# Designing an antibody Fv against a Providencia Rid family hydrolase

How can a binder cover a greasy patch that is surrounded by charges? On this Rid family hydrolase from Providencia, valines and aromatic rings lie among acidic and basic side chains, on a helical surface beside a positively charged N-terminal loop. Burying nonpolar surface is favorable, but charges that lose their water need new partners.

Target sequence: MKKRWRGGIYEQTVQSLVNIEHVLREAGGDLSHVAVLRIYIKDGANSYEEQRDIAKALKEKFGDTPPASSWIIVTGLSLPEWLIEIEAHAVLD

Starting Fv: VH: EVQLEQSGAELMKPGASVKISCKATGYTFTDYDMEWIKQRPGHSLEWIGEIDAGSGDTYYNEKVKGKVTFTADASSNTAYMQLSSLTSEDSAVYYCARAYRVIDYWGQGTTLTVSS VL: DIELTQSPATLSVTPGDSVSLSCRASQSIEIYLHWYQQKSHESPRLLIKYIDIRISGIPSRFSGSGSGTDFTLSINSVETEDFGVYFCQQNKSDVLTFGGGTKLDIK

Predicted structure:
């Protein structure tokens, strides 16, 4: 077990989805309204295990059929500690 | 079928030492931490500490430093907690619990009674 | 240490009622809040991890919400098997702490 697992890619994915869910609730929606995800992964944080962790968090938050997503490897993100950023496109009723 | 089977209840005298075992089955023992938690009647659950079953690294709650020792034996998939210099304050149910970041499976508990 | 304060200490309800159990942290714990159920004479069971992620096999009547310092476990339409004690727990810190628990009793 790694001592510094806090802030790993699984936890950052969960946090990103919590933030998205909060924004959707303020607009009268929820995660079920998400149609498409864009997932930006920092180069060096995209191992097989890390991709499985992202997928696990998506399944846990969205259920058995997560929305369609594009997974894009980038050189870096705004802050050096960020491993992932998630952009959601939702259709509200 | 993750299972954590703890050793049986213990009745001990003040000043003695006791070693509680926690045998793990149904998963790769060395991939997880083993947490130890104390529960006294009328008290909250108290985290005692943990051992990384793979590396043997231990982390103790500062409140129990000097009283508690964790060990793990990968060949038998068993974690151990030893309590020394027992007092009536040590009377409690003690749990082992598996963790990969989050505690997800608990042993059945071991009741320790320390009486004069 | 990060202190978790649960309220109420005891909640007496009739099966079919809906309830909310509160957990408040002494400082922000971000997403690192988990919920456990302990039935009489049993060890605790993990219900929900990371605020609102229900563990496989946990009924959908259990849900979690909150953020930062204020968290809620909700049980929609309590069933007789739900009576017991509920604990919140944080692992934001290397020193894990539990709330004092909320006892859910039959009225």
């Amino acid at each position: 077990m790694k001592k510094r697992w806090r802030g790993g890619i699984y936890e950052q994915t969960v946090q990103s989805l919590v933030n998205i869910e909060h924004v959707l609730r303020e607009a009268g929606g929820d995660l079920s309204h998400v149609a498409v995800l864009r997932i930006y992964i920092k180069d060096g944080a995209n191992s097989y295990e890390e991709q499985r962790d992202i997928a696990k968090a998506l399944k846990e938050k969205f259920g058995d059929t997560p929305p369609a997503s594009s997974w894009i490897i980038v050189t870096g993100l705004s802050l050096p500690e960020w491993l992932i950023e998630i952009e959601a496109h939702a259709v509200l009723d | 079928e993750v299972q954590l089977e703890q050793s049986g209840a213990e009745l001990m005298k003040p000043g003695a030492s006791v070693k509680i075992s926690c045998k793990a089955t149904g998963y790769t023992f060395t991939d997880y931490d083993m947490e130890w938690i104390k529960q006294r009647p009328g008290h909250s659950l108290e985290w005692i500490g943990e051992i990384d079953a793979g590396s043997g690294d231990t982390y103790y709650n500062e409140k129990v430093k000097g009283k508690v020792t964790f060990t793990a034996d990968a060949s038998s998939n068993t974690a151990y907690m030893q309590l020394s210099s027992l007092t009536s304050e040590d009377s409690a149910v003690y749990y082992c619990a598996r963790a990969y970041r989050v505690i997800d499976y608990w042993g059945q508990g071991t009741t320790l009674t320390v009486s004069s | 240490d990060i202190e978790l304060t649960q309220s109420p200490a005891t909640l007496s309800v009739t099966p079919g009622d809906s309830v909310s159990l509160s957990c408040r942290a002494s400082q922000s714990i971000e997403i690192y809040l988990h919920w456990y159920q302990q039935k009489s004479h049993e060890s605790p069971r993990l219900l929900i991890k990371y605020i609102d992620i229900r563990i496989s096999g946990i009924p959908s009547r259990f849900s979690g919400s909150g953020s930062g310092t204020d968290f809620t476990l909700s049980i929609n339409s309590v069933e007789t098997e739900d009576f017991g004690v509920y604990f919140c727990q944080q692992n934001k810190s290397d020193v894990l702490t539990f709330g004092g628990g909320t006892k859910l009793d039959i009225k």

All structures and binding effects here are computed predictions, not measurements. Numbering runs sequentially along each chain and follows no antibody scheme. Binder residues carry the prefix VH or VL, and the others belong to the target. Each round mutates the template, meaning the best design so far.

## Round 1: VL Y50V

The VL Y50V variant's predicted grip on the target is far looser than the template's. The tyrosine, in CDR-L2, rests against target Y10 and E11 and hydrogen-bonds to E11. Valine has neither the reach nor the hydroxyl, a likely explanation, although the variant cannot be placed reliably on the target. The starting design remains the template.

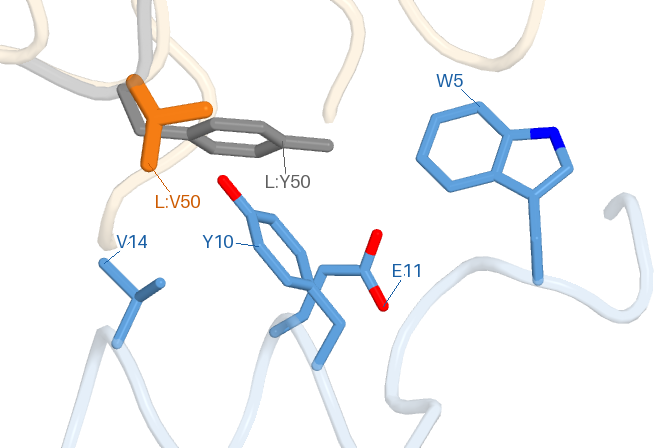
VL Y50V is shown with the old side chain gray, the new one orange, and target W5, Y10, E11 and V14 blue. Here and below, any dashes link polar atoms that lie close in one sampled model; only those that persist from model to model count as bonds in the text.

## Round 2: VH R101K/VL I53H

With VH R101K/VL I53H introduced, computed affinity falls sharply. In the template, the CDR-H3 arginine lies against target W5 and pairs with E11, while the CDR-L2 isoleucine contacts V14, E60 and K61. Lysine keeps the charge but lacks the flat guanidinium group, and histidine is more polar than isoleucine. Either could hurt, and no dependable bound structure emerges. Both are dropped.

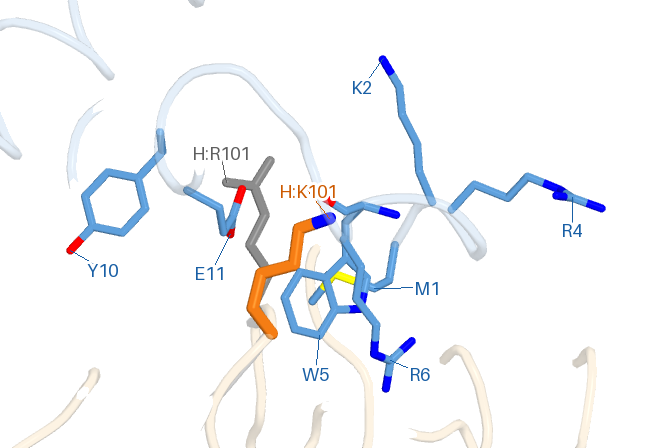
VH R101K is overlaid on the template's pose near target W5, Y10 and E11.

## Round 3: VL Y32L/S93G

Following VL Y32L/S93G, the modelled complex shows impaired binding. VL Y32, in CDR-L1, contacts target W5 and E11 and hydrogen-bonds to the G7 backbone, whereas leucine only grazes E11. In CDR-L3, glycine loses the serine's backbone hydrogen bond to target R6. The binder also shifts, and VL I31 loses contact with E11, suggesting that one or both original residues help seat it. The template stays.

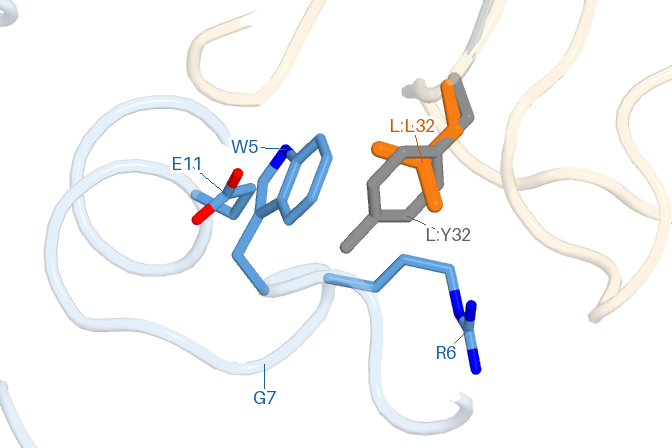
VL Y32L appears with target W5, R6, G7 and E11.

## Round 4: VL I31Y/N91Q

The VL I31Y/N91Q variant is expected to hold the target much more loosely. VL I31, in CDR-L1, nestles among helical target residues E11, V14, Q15 and V18. VL N91, in CDR-L3, touches W5 and makes a backbone hydrogen bond with R6. Both replacements are larger and may crowd these sites, but their placement is uncertain. Neither is kept.

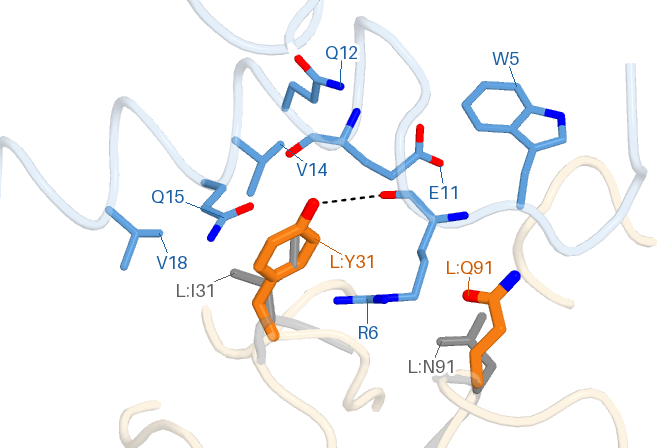
VL I31Y/N91Q appears with target W5, R6, E11, V14, Q15 and V18.

## Round 5: VH D33E

With VH D33E introduced, predicted affinity holds about steady. The CDR-H1 aspartate only brushes target M1, while glutamate, one methylene longer, forms a salt bridge with K3. The attraction may just repay the cost of dehydrating and ordering two flexible side chains. The template keeps its aspartate.

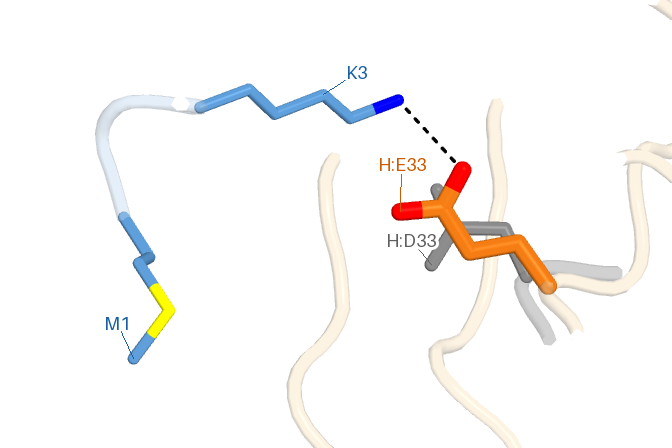
VH D33E is drawn beside target M1 and K3.

## Round 6: VL Y32W/Y50W

Following VL Y32W/Y50W, computed binding is severely impaired. Both tyrosines border target E11 and supply hydrogen bonds, VL Y32 to the G7 backbone and VL Y50 to E11 itself. The variant finds no convincing orientation. Tryptophan is bulkier and positions its donor differently, so aromatic character alone seems insufficient at one or both sites. The template is unchanged.

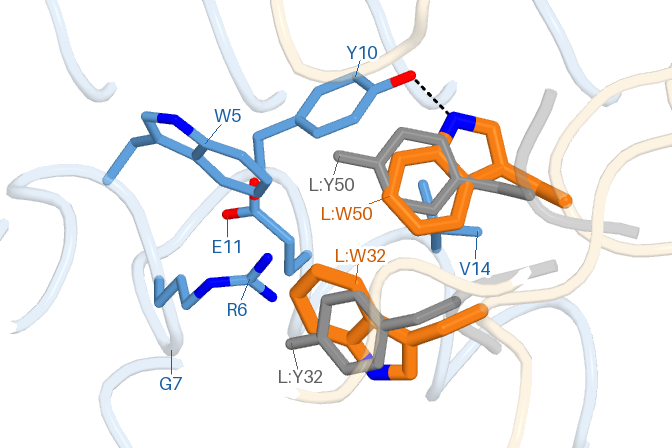
VL Y32W/Y50W appears with target W5, G7, Y10 and E11.

## Round 7: VL I31N/Y32T

The VL I31N/Y32T variant's modelled grip is much looser. Asparagine puts a polar amide where isoleucine meets target V14 and V18, and threonine is probably too short to span W5, G7 and E11 as tyrosine does. These are inferences from the template, since the new contacts are unresolved. The pair is discarded.

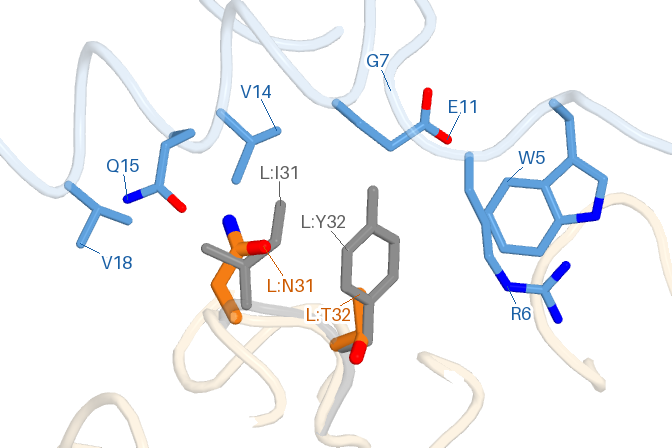
VL I31N/Y32T is superimposed on the template's pose beside target W5, G7, E11, V14 and V18.

## Round 8: VL I31S/D94H

With VL I31S/D94H introduced, expected affinity drops steeply, and the binding geometry becomes uncertain. Serine offers the target helix less nonpolar surface than isoleucine. VL D94, in CDR-L3, forms salt bridges with target K3 and R6, which a mostly neutral histidine is unlikely to sustain. Either loss could be responsible, and neither mutation is retained.

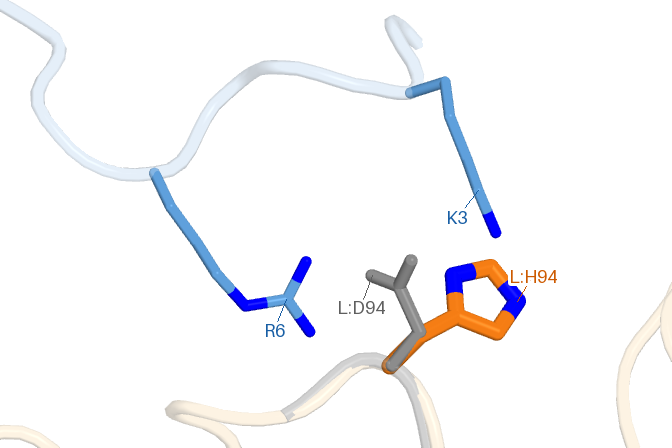
VL D94H is overlaid on the template's pose near target K3 and R6.

## Round 9: VH Y100L

Following VH Y100L, the complex is predicted to bind far more weakly, with no trustworthy arrangement of the partners. This CDR-H3 tyrosine only skims target E49, so its direct contacts do not explain the result. The ring might support the loop's shape. It stays in the template.

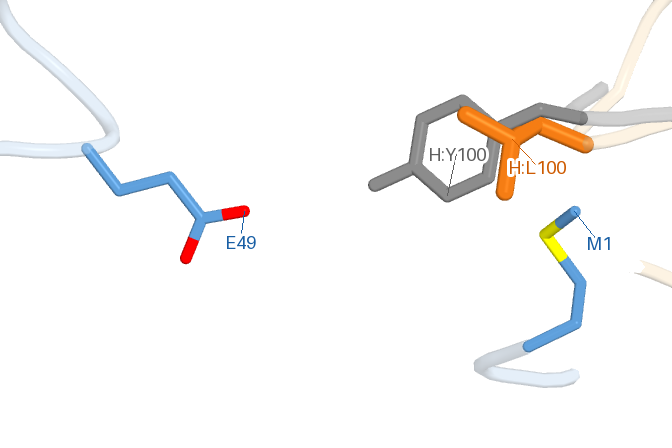
VH Y100L is laid onto the template's pose with target M1 and E49.

## Round 10: VL Y32F/Y50V

The VL Y32F/Y50V variant's computed hold is far looser, and its position is poorly defined. Phenylalanine lacks the hydroxyl that presumably bonds to target G7, and valine removes the ring that meets Y10 and E11. Because VL Y50V alone is very damaging in round 1, we learn little about phenylalanine. Both are set aside.

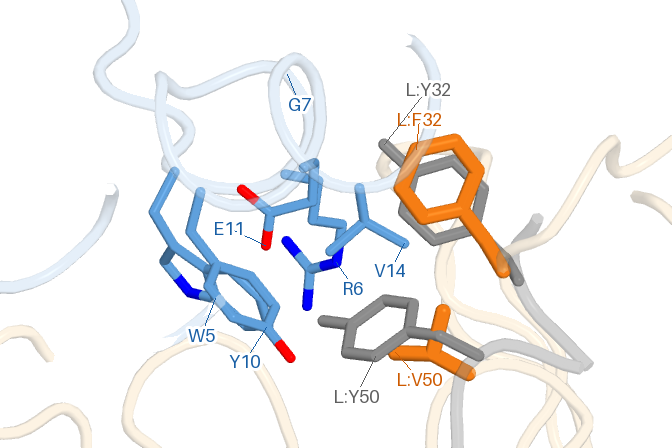
VL Y32F/Y50V is drawn with target W5, G7, Y10 and E11.

## Round 11: VL D52G

With VL D52G introduced, predicted affinity rises. The CDR-L2 aspartate forms a salt bridge with target K61 but also sits near the negative E21. Glycine makes no lasting target contact. Relief from repulsion may outweigh the lost bridge, or glycine may let the loop relax. An ion pair is best judged together with its neighbors. This variant becomes the template.

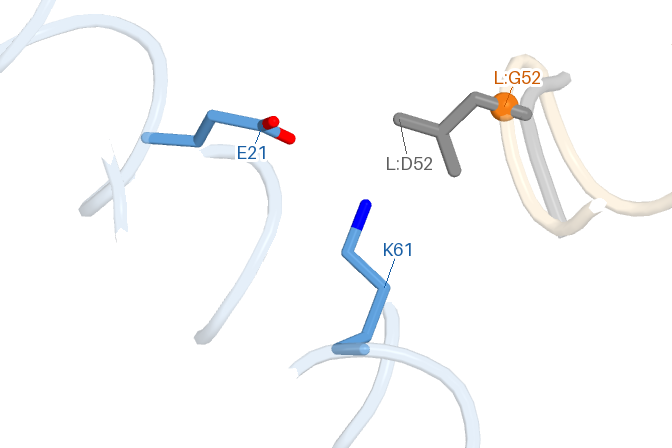
VL D52G appears with target E21 and K61.

## Round 12: VL I31L/Y32L

Following VL I31L/Y32L, modelled binding is greatly impaired, with no reliable docking. In the current template, VL I31 contacts target E11, V14 and Q15, while VL Y32 meets W5, R6 and E11 and bonds to G7. Leucine alters the branching of the first and removes the ring and hydroxyl of the second. VL Y32L also features in round 3, making it a suspect, though neither round isolates it. The template stands.

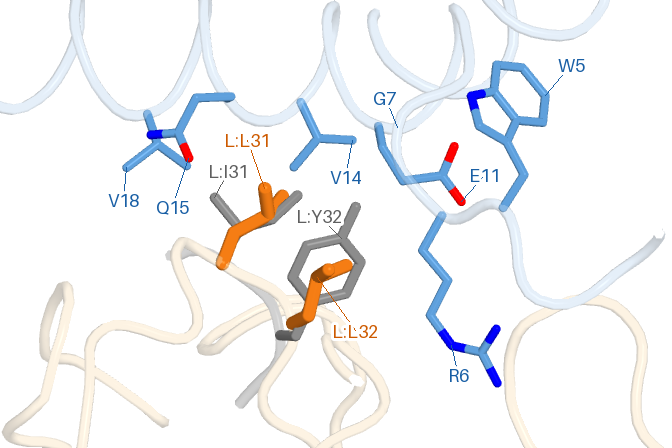
VL I31L/Y32L is shown with target W5, R6, G7, E11, V14 and Q15.

## Round 13: VL K92H

The VL K92H variant's predicted grip is looser. Lysine and histidine both make a backbone hydrogen bond with target R6 from this CDR-L3 position, so the contacts leave the decline unexplained. The template keeps lysine.

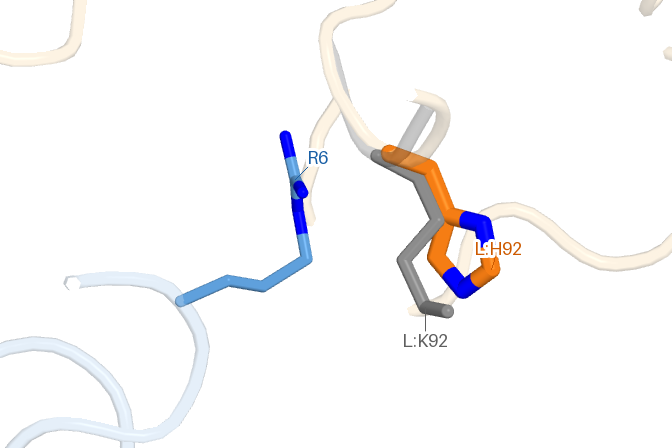
VL K92H is drawn beside target R6.

## Round 14: VH E50Q/VL K49Y

With VH E50Q/VL K49Y introduced, computed affinity falls a long way. VH E50, in CDR-H2, pairs with target K3, whereas glutamine has no stable partner on the target. The framework residue VL K49 bridges to E60, despite the like charge of K56 nearby. Tyrosine instead leans on E60 and hydrogen-bonds to it, while VL I53 loses contact with V14. The lost ion pairs plausibly matter, but their effects cannot be separated. Neither mutation is adopted.

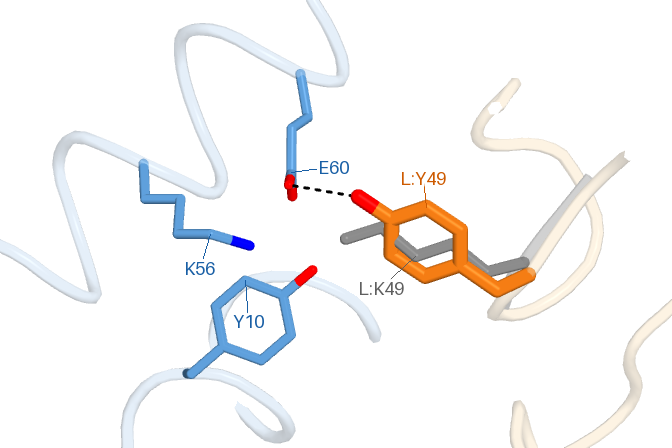
VL K49Y appears with target Y10, K56 and E60.

## Round 15: VL Y32R/K92H

Following VL Y32R/K92H, the modelled complex shows improved binding. Arginine gives up the tyrosine's contacts with target W5 and G7, still lies against R6 and E11, and forms a salt bridge with E11 despite the positive R6 nearby. VL H92 preserves the backbone bond to R6. Elsewhere, VH R101 releases E11 and meets Y10, VH Y100 settles against W5, and VL K49 hydrogen-bonds to Y10.

Since VL K92H alone is unfavorable on the same template, the gain points to arginine, at least alongside histidine. By taking over E11, it may free CDR-H3 to engage the target's aromatic rings. Both mutations enter the template.

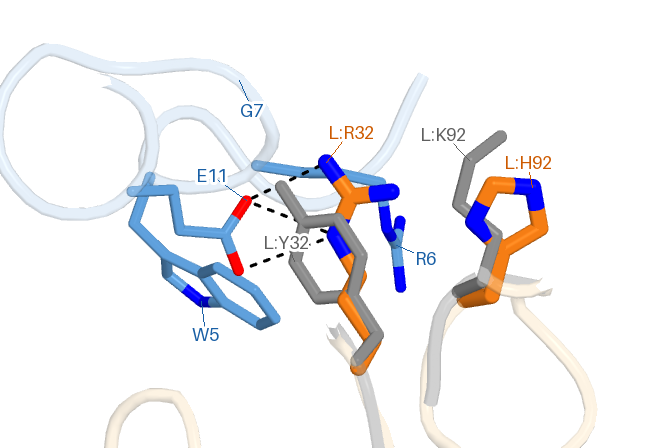
VL Y32R/K92H is shown with target W5, R6, G7 and E11.

## Round 16: VH Y59A/A99D

The VH Y59A/A99D variant's expected grip is tighter. Neither VH Y59, in CDR-H2, nor VH A99, in CDR-H3, consistently touches the target. The new alanine merely grazes target M1, and the aspartate makes no persistent contact. However, VH E50 and VH D52 now lie against M1, and VH E50 hydrogen-bonds to its backbone. Removing the ring may make room for the N-terminus, though either mutation could act indirectly. Both are carried forward.

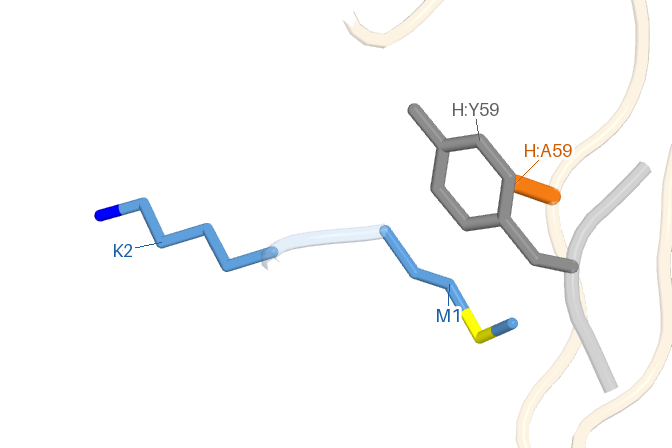
VH Y59A is drawn near target M1 and K2.

## The resulting design

The best design combines VH Y59A/A99D with VL Y32R/D52G/K92H. It is predicted to bind far better than the starting Fv, and its interface is modelled with confidence.

Final Fv: VH: EVQLEQSGAELMKPGASVKISCKATGYTFTDYDMEWIKQRPGHSLEWIGEIDAGSGDTAYNEKVKGKVTFTADASSNTAYMQLSSLTSEDSAVYYCARDYRVIDYWGQGTTLTVSS VL: DIELTQSPATLSVTPGDSVSLSCRASQSIEIRLHWYQQKSHESPRLLIKYIGIRISGIPSRFSGSGSGTDFTLSINSVETEDFGVYFCQQNHSDVLTFGGGTKLDIK

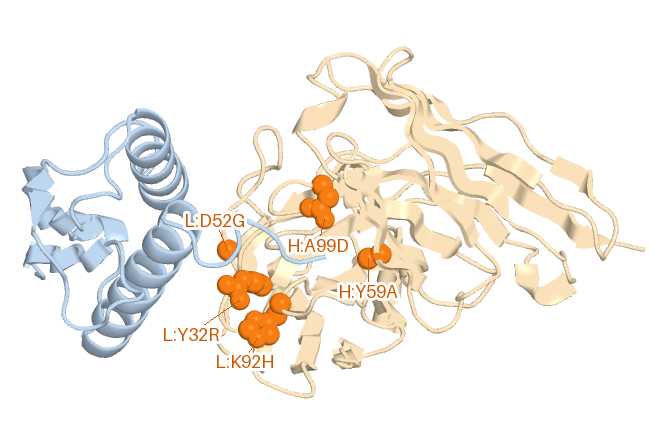
The whole final complex shows the target in pale blue, the binder in pale orange, and side chains that differ from the start as orange spheres.

## What this target wants from a binder

At the helical surface, the predictions favor nonpolar cover combined with partners for the acids. VL I31 and VL I53 supply branched aliphatic side chains around target V14. Target E11 takes a hydrogen bond from the tyrosine VL Y50 and a salt bridge from VL R32, while VL K49 pairs with E60. In CDR-H3, the aromatic VH Y100 meets W5, and VH R101 contacts W5 and Y10 while pairing with D53.

At the basic N-terminal loop, they favor carboxylates: VH D33, VH E35 and VH E50 around target K3, and VL D94 at R6, which also makes a backbone hydrogen bond with VL N91. A small residue at VH position 59 may help accommodate M1.

The predictions argue against an acid at VL position 52, near target E21, and against swapping VL Y50 or VH Y100 for the smaller aliphatic residues tried. Replacing VL I31 or neutralizing the partners of K3, R6 and E60 also looks risky, although that evidence comes only from paired mutations.